How does a binder grip a surface where oily and charged groups lie side by side? This site on RelE, the toxin of a bacterial addiction module, spans strands and helices and mixes aromatic and aliphatic side chains with acids, bases and amides. A nanobody must cover the nonpolar parts while finding partners for any polar groups it takes out of water.

The target sequence is: MKVEYHPSTVADLNAAISHYDRQRAGLGSLFRAEVYAVIDRVIEDPQLYAEVKGVRRALVKRFPYSVVYRLMPDERIRVLMIRHHKRHPEHGAQRS

The starting nanobody, which is the first working design, is: QVQLQESGGGLEQPGGSLRLSCATSGVTLRIYMVGWYRQAPGKQRELVATFNDAGKIDYADFVEGRFTISRDNAKNTVYLQMNGLRPEDTAVYYCHALLSSPNAPWVRSYWGQGTQVTVSS

The predicted pose of the binder on its target:
Amino acid sequence: MKVEYHPSTVADLNAAISHYDRQRAGLGSLFRAEVYAVIDRVIEDPQLYAEVKGVRRALVKRFPYSVVYRLMPDERIRVLMIRHHKRHPEHGAQRS
Amino acid sequence: QVQLQESGGGLEQPGGSLRLSCATSGVTLRIYMVGWYRQAPGKQRELVATFNDAGKIDYADFVEGRFTISRDNAKNTVYLQMNGLRPEDTAVYYCHALLSSPNAPWVRSYWGQGTQVTVSS
């Protein structure tokens, strides 16, 4: 199972990591670790989370974020965004 | 194909030094994040050091100023200078990158094969 990211998603991840590091040293690293743990879980069980409006959402433990992804036909997982729960629901909706 | 290849691991004494290298082969379009992780037996893989596409560097707290990440863009190589080595630094060290290439414009995660660092007690 291959994982790929929208380029904007990686930029958003880097920005969120920096945000948490400014709040407390090491917090950004913890956030990154929880995001990777979610992705590892999705690799193990890609259909664990229900598909709603063409995408699936996995909660990032201990942080107010979700990993928004799609399963692709050729055993690829596309991570479309890492969305803060207070963000507008349509943020990144055009990513495919 | 893009590949990451680590080198520079080995056996060292406490207080000693090693320099790890990670060479990127293949054609890349953009590197979004690159750095080093390590995994000791029976433990989860953990971040050691990374830098992002803006050049911001992050170190894990356990590094305590002993390791320095750097890069040589002309050689497409990222380094980890490891000084003041301790027995608890014993692990397999992995290079990791998030990058895109002309044949895969979406960003993908790439891992090297790992290089063993052993610090005797």

All structures and outcomes here are computed predictions rather than measurements, and real binding may differ. Mutations are always in the binder.

True or false: Asn52Asp + Trp106Phe binds less tightly than the working design. True; predicted binding is much weaker. The binder's Trp106, in CDR3, rests against the target's Glu4, Tyr5, His6, Arg78, Leu80 and Ser96, while Asn52 in CDR2 only grazes target Asn14. A smaller ring may cover that patch poorly, but the variant has no reliable bound structure, and neither mutation can be singled out.

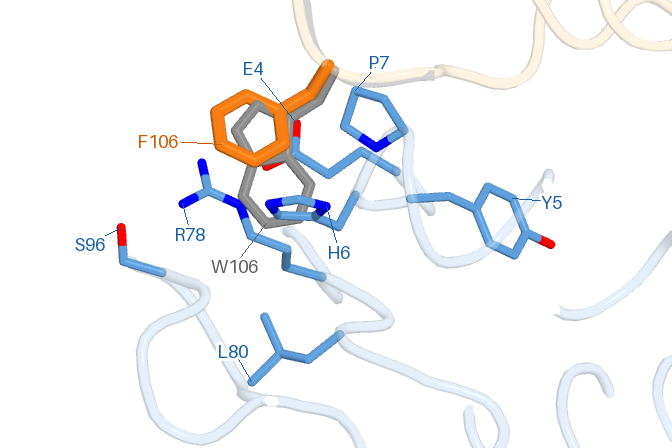
Trp106Phe is shown with the old side chain gray, the new one orange, and target residues including Tyr5, His6 and Arg78 blue. In every panel, a dashed line is a polar contact in that particular model; the text follows the consensus of the predictions, so the two can differ.

Should Pro105Leu + Arg108Leu go into affinity maturation? No; the pair is predicted to undermine binding. In CDR3, Pro105 brushes target Pro7, and Arg108 forms a salt bridge with target Glu4 while lying near the target's positive Lys2 and Arg76. Leucine removes both attraction and repulsion, and with the variant's placement uncertain, the cause stays open.

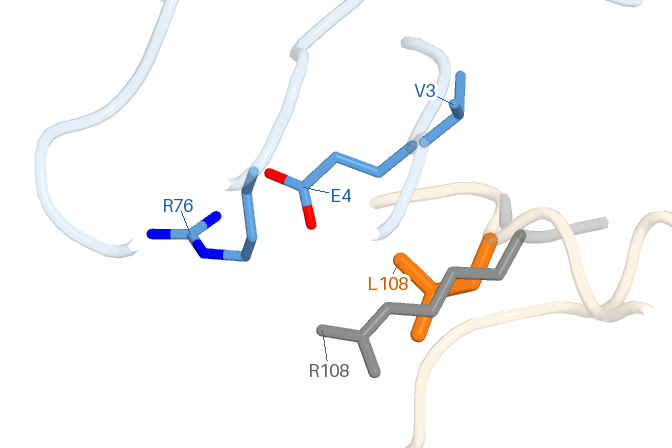
Arg108Leu is shown beside target Val3, Glu4 and Arg76.

Suppose Asp58His + Trp106Asp is introduced: what happens to binding? It is expected to weaken greatly. Asp58 in CDR2 pairs with target Arg32, close to the like charge of target Asp21. No dependable complex emerges, but replacing the broad ring of binder Trp106 with a small acid near target Glu4 is plausibly costly.

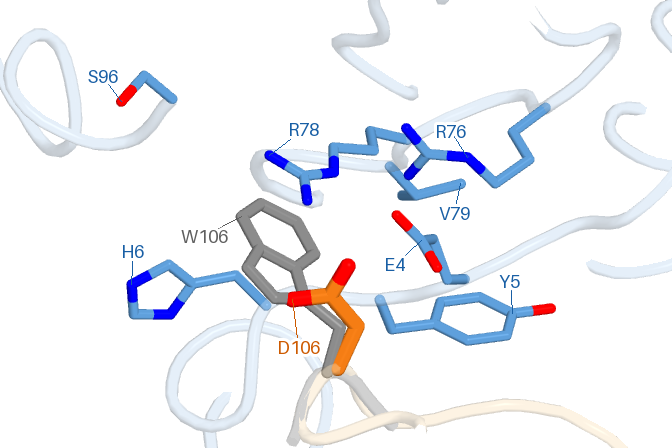
Trp106Asp is overlaid on the working design's pose, near target Glu4, His6 and Arg78.

Does Tyr32Leu + Arg108Lys sacrifice binding strength? Yes, predicted strength falls. Tyr32 in CDR1 lies against target Pro7 and Val10 and makes a backbone hydrogen bond to target Asn14. Leucine keeps a nonpolar surface and lysine keeps the charge, so shape may matter, though the new contacts cannot be placed.

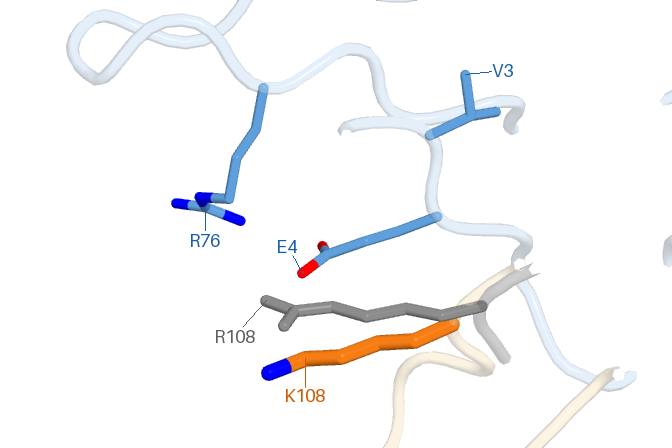
Arg108Lys appears with target Val3, Glu4 and Arg76.

True or false: Trp106Thr + Val107Trp loosens the working design's hold. True, and the modelled loss is large. Binder Val107 hydrogen-bonds to target Tyr5, backbone to backbone, and nestles among the target's Tyr5, Pro7 and Val10. The variant's pose is uncertain, but moving tryptophan along by one residue may vacate a broad patch and crowd a narrow one.

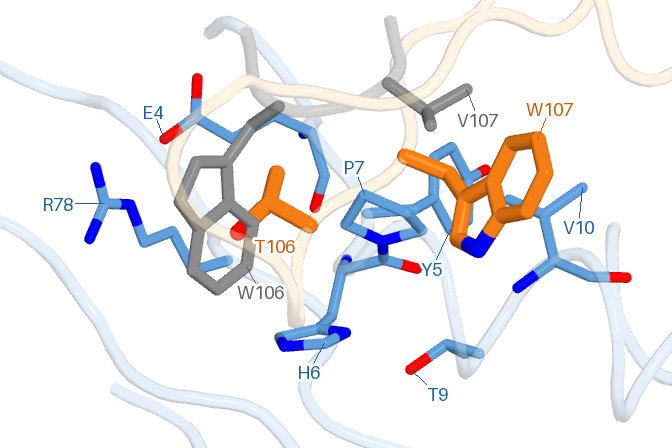
Trp106Thr + Val107Trp is overlaid on the working design's pose, near target Tyr5, Pro7 and Val10.

Does Met33Asn + Ser109Gln belong in the maturation round? Yes; it boosts predicted binding and becomes the working design. Met33 in CDR1 only skims the target's Asn14, Ile17, Arg32 and Tyr36, whereas asparagine hydrogen-bonds to Asn14. Ser109 in CDR3 hardly reaches target Val3, whereas glutamine pairs backbones with it and hydrogen-bonds to target Tyr5. Elsewhere, binder Arg45 gains a salt bridge with target Asp40, and binder Leu98 meets target Val10. Amides both donate and accept hydrogen bonds, which probably suits these spots, though the two mutations' shares are unknown.

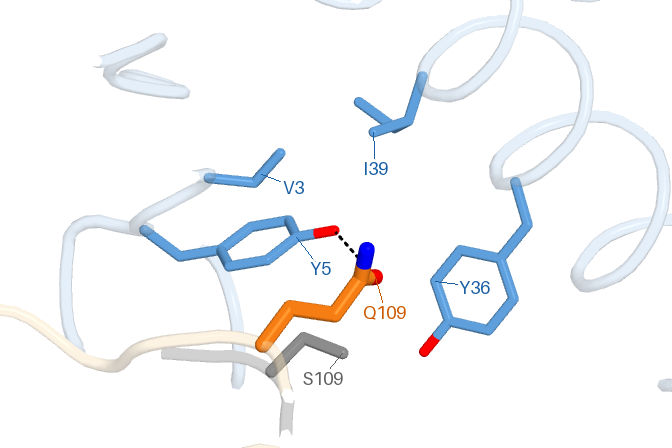
Ser109Gln is shown with target Val3, Tyr5, Tyr36 and Ile39.

If Pro105Ser + Arg108Ser is introduced, how does binding respond? It is expected to improve, and both mutations are carried forward. Binder Ser105 touches target Pro7 as lightly as proline does. Binder Ser108 gives up the salt bridge and merely brushes target Val3 and Glu4, while neighbouring Gln109 settles against target Tyr5. Removing a positive charge near target Lys2 and Arg76 may outweigh the lost bridge. The earlier leucine pair also removes that charge, so small size or polarity probably matters too.

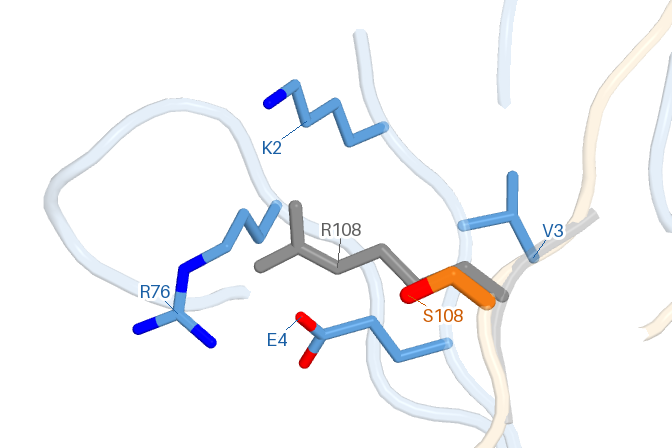
Arg108Ser is shown among target Lys2, Val3, Glu4 and Arg76.

Does Asp58Phe + Val107Thr cost binding strength? Yes, a great deal in the prediction. Phenylalanine cannot keep the salt bridge to target Arg32, and threonine puts a hydroxyl where valine meets target Tyr5, Pro7 and Val10. Either could hurt, and no trustworthy structure separates them.

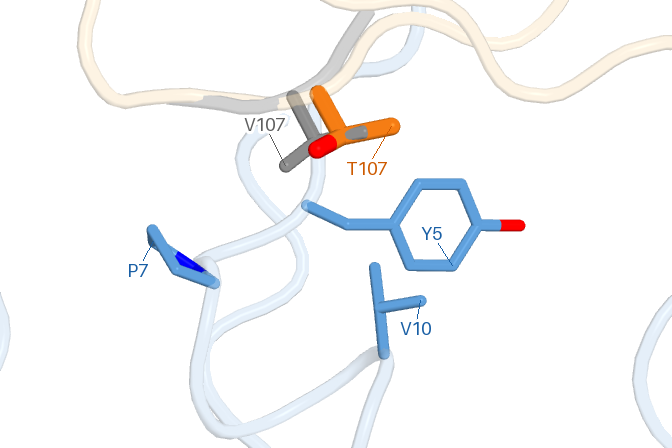
Val107Thr appears beside target Tyr5, Pro7 and Val10.

True or false: Ser105Tyr + Trp106Gly binds less tightly than the working design. True; computed binding drops sharply. Binder Tyr105 takes over much of the tryptophan's patch, meeting target Glu4, Tyr5, His6, Arg78 and Ser96, but not Leu80. Binder Gly106 only grazes target Tyr5 and Pro7, and binder Gln109 stops packing against Tyr5. A neighbouring ring seems a poor substitute, and glycine may also make the loop too flexible.

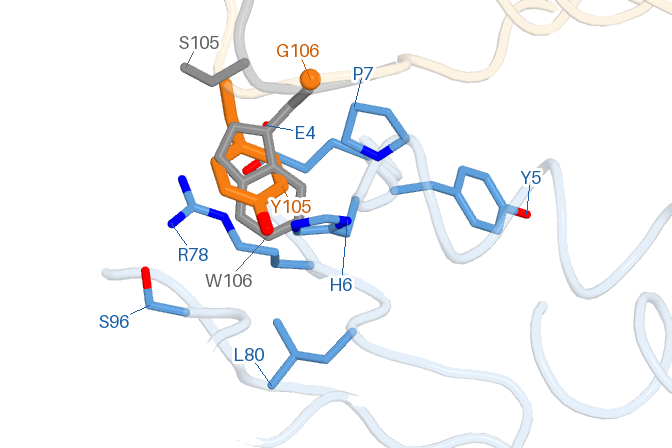
Ser105Tyr + Trp106Gly is shown with target Tyr5, His6, Arg78 and Leu80.

Should Asp58Ser + Gln109Leu be taken into maturation? No; it severely undermines predicted binding. Serine lacks the charge that pairs with target Arg32, and leucine lacks the amide that hydrogen-bonds to target Tyr5. These are possible causes only, since the variant finds no convincing pose.

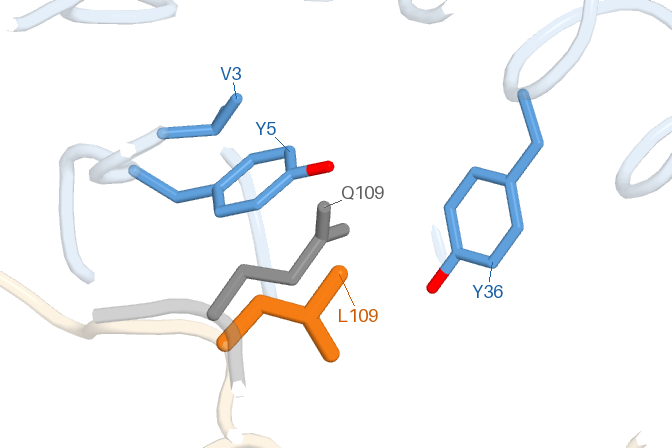
Gln109Leu appears with target Val3, Tyr5 and Tyr36.

Suppose the binder receives Thr50Asn + Ser100Gln: what happens? Modelled binding improves, making this the working design. In CDR2, Thr50 scarcely meets target Arg32, while asparagine packs against it. In CDR3, Ser100 has no lasting contact, and glutamine just reaches target Pro7. Binder Tyr32 also recovers the backbone hydrogen bond to target Asn14 seen at the start. A closer fit against the target's arginine may help, although neither mutation is tested alone.

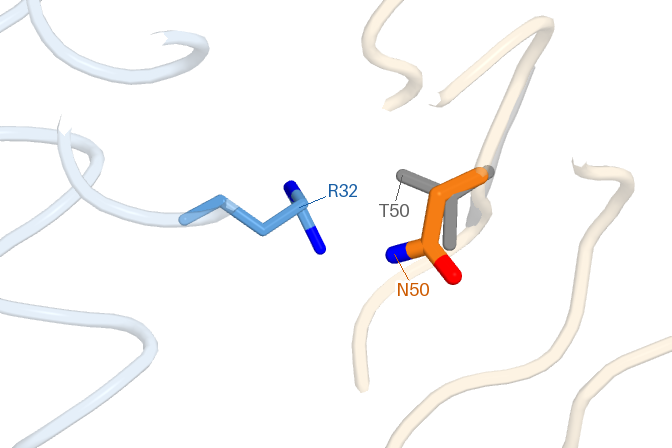
Thr50Asn is shown beside target Arg32.

Does Asn33His + Asn50Trp give up binding strength? Yes, the predicted loss is large. Binder His33 loses the hydrogen bond to target Asn14 and finds no stable replacement. Binder Trp50, despite its size, only brushes target Arg32. The binder's Leu47 also loses its packing on that arginine, and its Tyr32 no longer bonds to target Asn14. Compact amides seem to fit here better than rings.

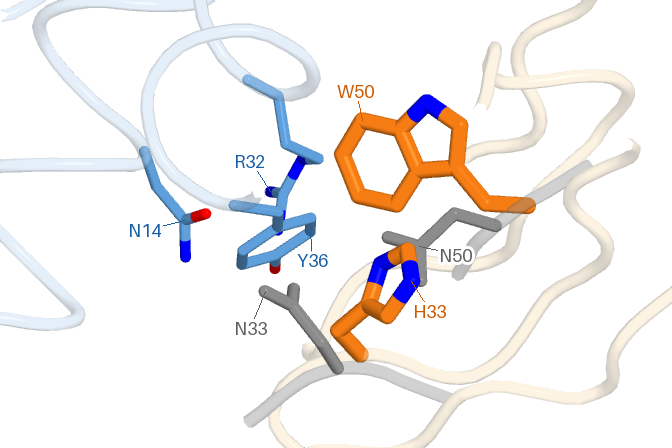
Asn33His + Asn50Trp appears with target Asn14, Arg32 and Tyr36.

True or false: Tyr32Phe + Leu98Trp holds the target less tightly than the working design does. True, by a wide predicted margin. Leu98 in CDR3 sits against target Tyr5 and Val10, and binder Tyr32 shares that valine. Tryptophan may overfill the space, but without a reliable pose, the missing tyrosine hydroxyl cannot be ruled out.

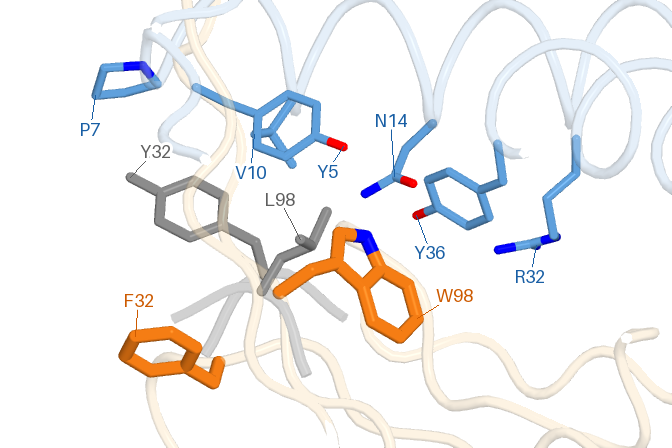
Tyr32Phe + Leu98Trp is overlaid on the working design's pose, near target Tyr5, Val10 and Asn14.

Should Asp58Gln + His96Val enter the maturation round? No; it is expected to weaken binding greatly. Binder Gln58 trades the salt bridge with target Arg32 for packing on target Ile17 and hydrogen bonds to target Asp21 and Ser29. In CDR3, His96 rests on target Tyr36, whereas valine makes no sustained contact. Binder Tyr32 gains packing on target Pro7, but binder Gln109 loses its hydrogen bond to target Tyr5. The new contacts apparently fail to repay those lost.

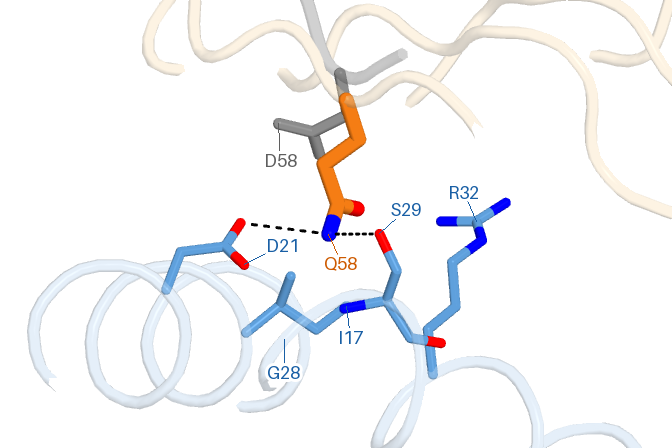
Asp58Gln is shown among target Ile17, Asp21, Ser29 and Arg32.

What would Asp53Thr + Trp106Tyr do to binding? The prediction is a steep decline. Asp53 in CDR2 only skims target Asn14, so suspicion falls on binder position 106, where tyrosine offers less ring surface than tryptophan. This remains an inference, as the variant cannot be placed with confidence.

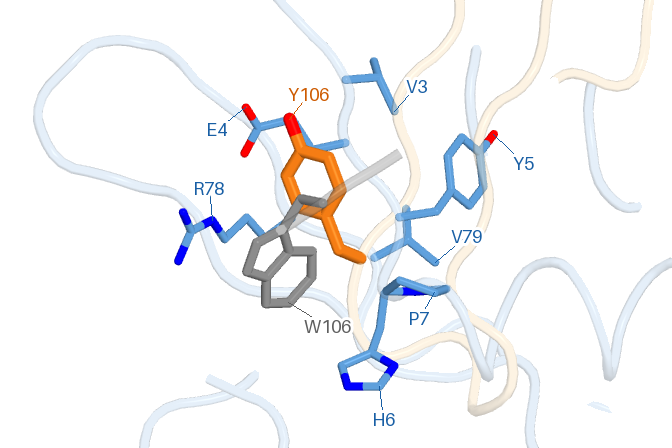
Trp106Tyr is overlaid on the working design's pose, near target Tyr5, His6 and Arg78.

Does Tyr32Glu + Trp106Asp sacrifice binding strength? Yes, modelled strength falls heavily. Acids replace one ring that covers target Val10 and another that covers the patch around target His6. No clear complex results, but carboxylates are costly to pull out of water and probably suit neither surface.

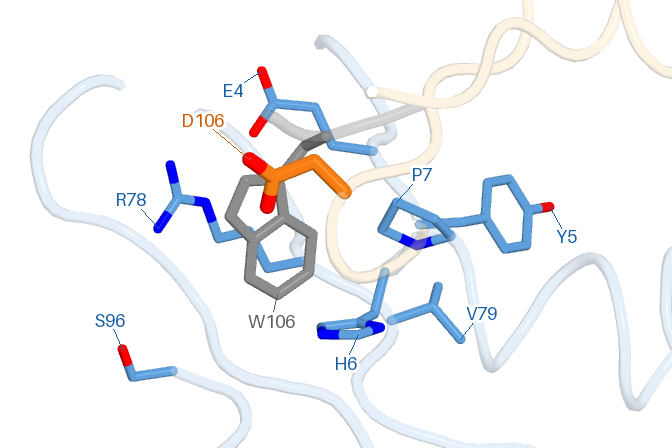
Trp106Asp is overlaid on the working design's pose, near target Glu4, His6 and Arg78.

True or false: Asn52Asp + Asp58Asn binds less tightly than the working design. False; predicted binding is roughly equal, and the working design stays. Binder Asp52 now packs against target Asn14, while binder Asn58 only brushes target Asp21 and Arg32. The binder's Tyr32 gains target Pro7 but loses its bond to Asn14, and the binder's Asn50 stops packing on target Arg32. Losing an attraction and a repulsion together at position 58 may roughly cancel. Tolerance of Asn52Asp here also points toward Trp106Phe as the cause of the first design's loss.

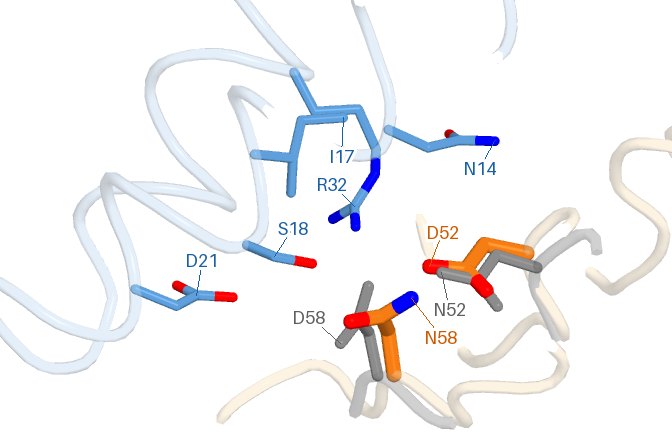
Asn52Asp + Asp58Asn appears with target Asn14, Asp21 and Arg32.

Should Tyr32Arg + Ser108Arg go into affinity maturation? No; it lowers predicted binding. The binder's new Arg32 still lies against target Val10, but hydrogen-bonds to the backbone of target Pro7 in place of the bond to Asn14. Binder Arg108 restores the salt bridge with target Glu4, along with the closeness to target Lys2 and Arg76. Binder Leu47 also loses its packing on the target's Arg32. Renewed repulsion may contribute, though the mutations' effects cannot be separated.

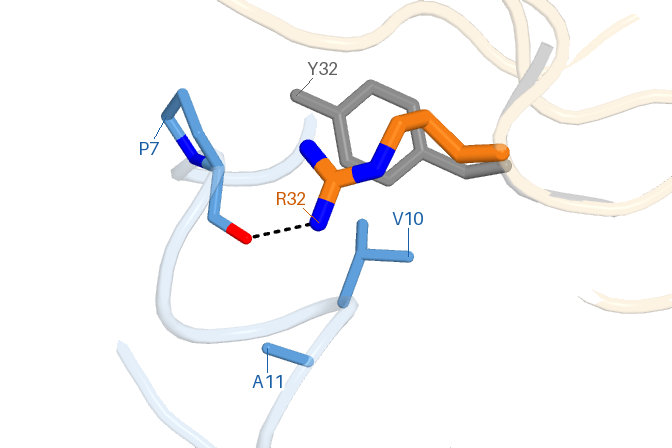
Tyr32Arg is shown beside target Pro7, Val10 and Ala11.

The best design overall carries Met33Asn + Thr50Asn + Ser100Gln + Pro105Ser + Arg108Ser + Ser109Gln. It is predicted to bind far better than the starting nanobody, and its interface is modelled with confidence.

Its sequence is: QVQLQESGGGLEQPGGSLRLSCATSGVTLRIYNVGWYRQAPGKQRELVANFNDAGKIDYADFVEGRFTISRDNAKNTVYLQMNGLRPEDTAVYYCHALLQSPNASWVSQYWGQGTQVTVSS

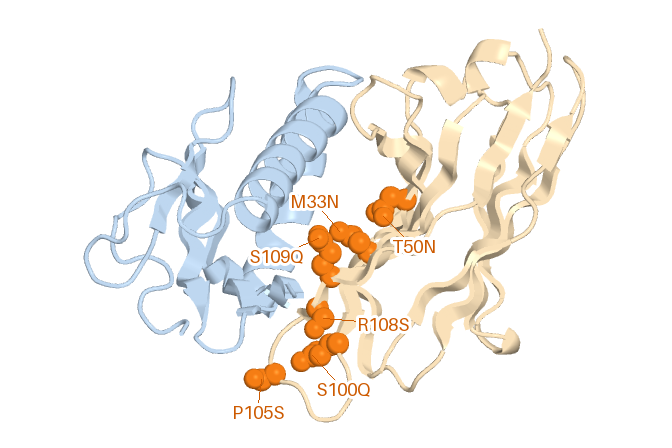
The final complex is shown with the target pale blue, the binder pale orange, and side chains that differ from the start as orange spheres.

The predictions favor a binder whose CDR3 runs along the target's first strand, with binder Val107 and Gln109 pairing backbones with target Tyr5 and Val3. They favor tryptophan at binder position 106, since every design replacing it fares far worse, even with another aromatic ring, though always alongside a second mutation. Modest nonpolar side chains at binder positions 98 and 107 and tyrosine at 32 cover the surface around target Val10, while binder Tyr37 and His96 cover target Tyr36.

Around this core, the predictions favor amides at binder positions 33, 50 and 109, and small, neutral, polar residues at 105 and 108. Binder Arg45, Lys56 and Asp58 meet opposite charges at target Asp40, Asp21 and Arg32 respectively, although asparagine at 58 is tolerated together with Asn52Asp. The paired mutations suggest avoiding bulky rings at binder positions 50, 98 and 107, acids in place of the packing aromatics, and a positive charge at 108, where a salt bridge comes with like-charged neighbours.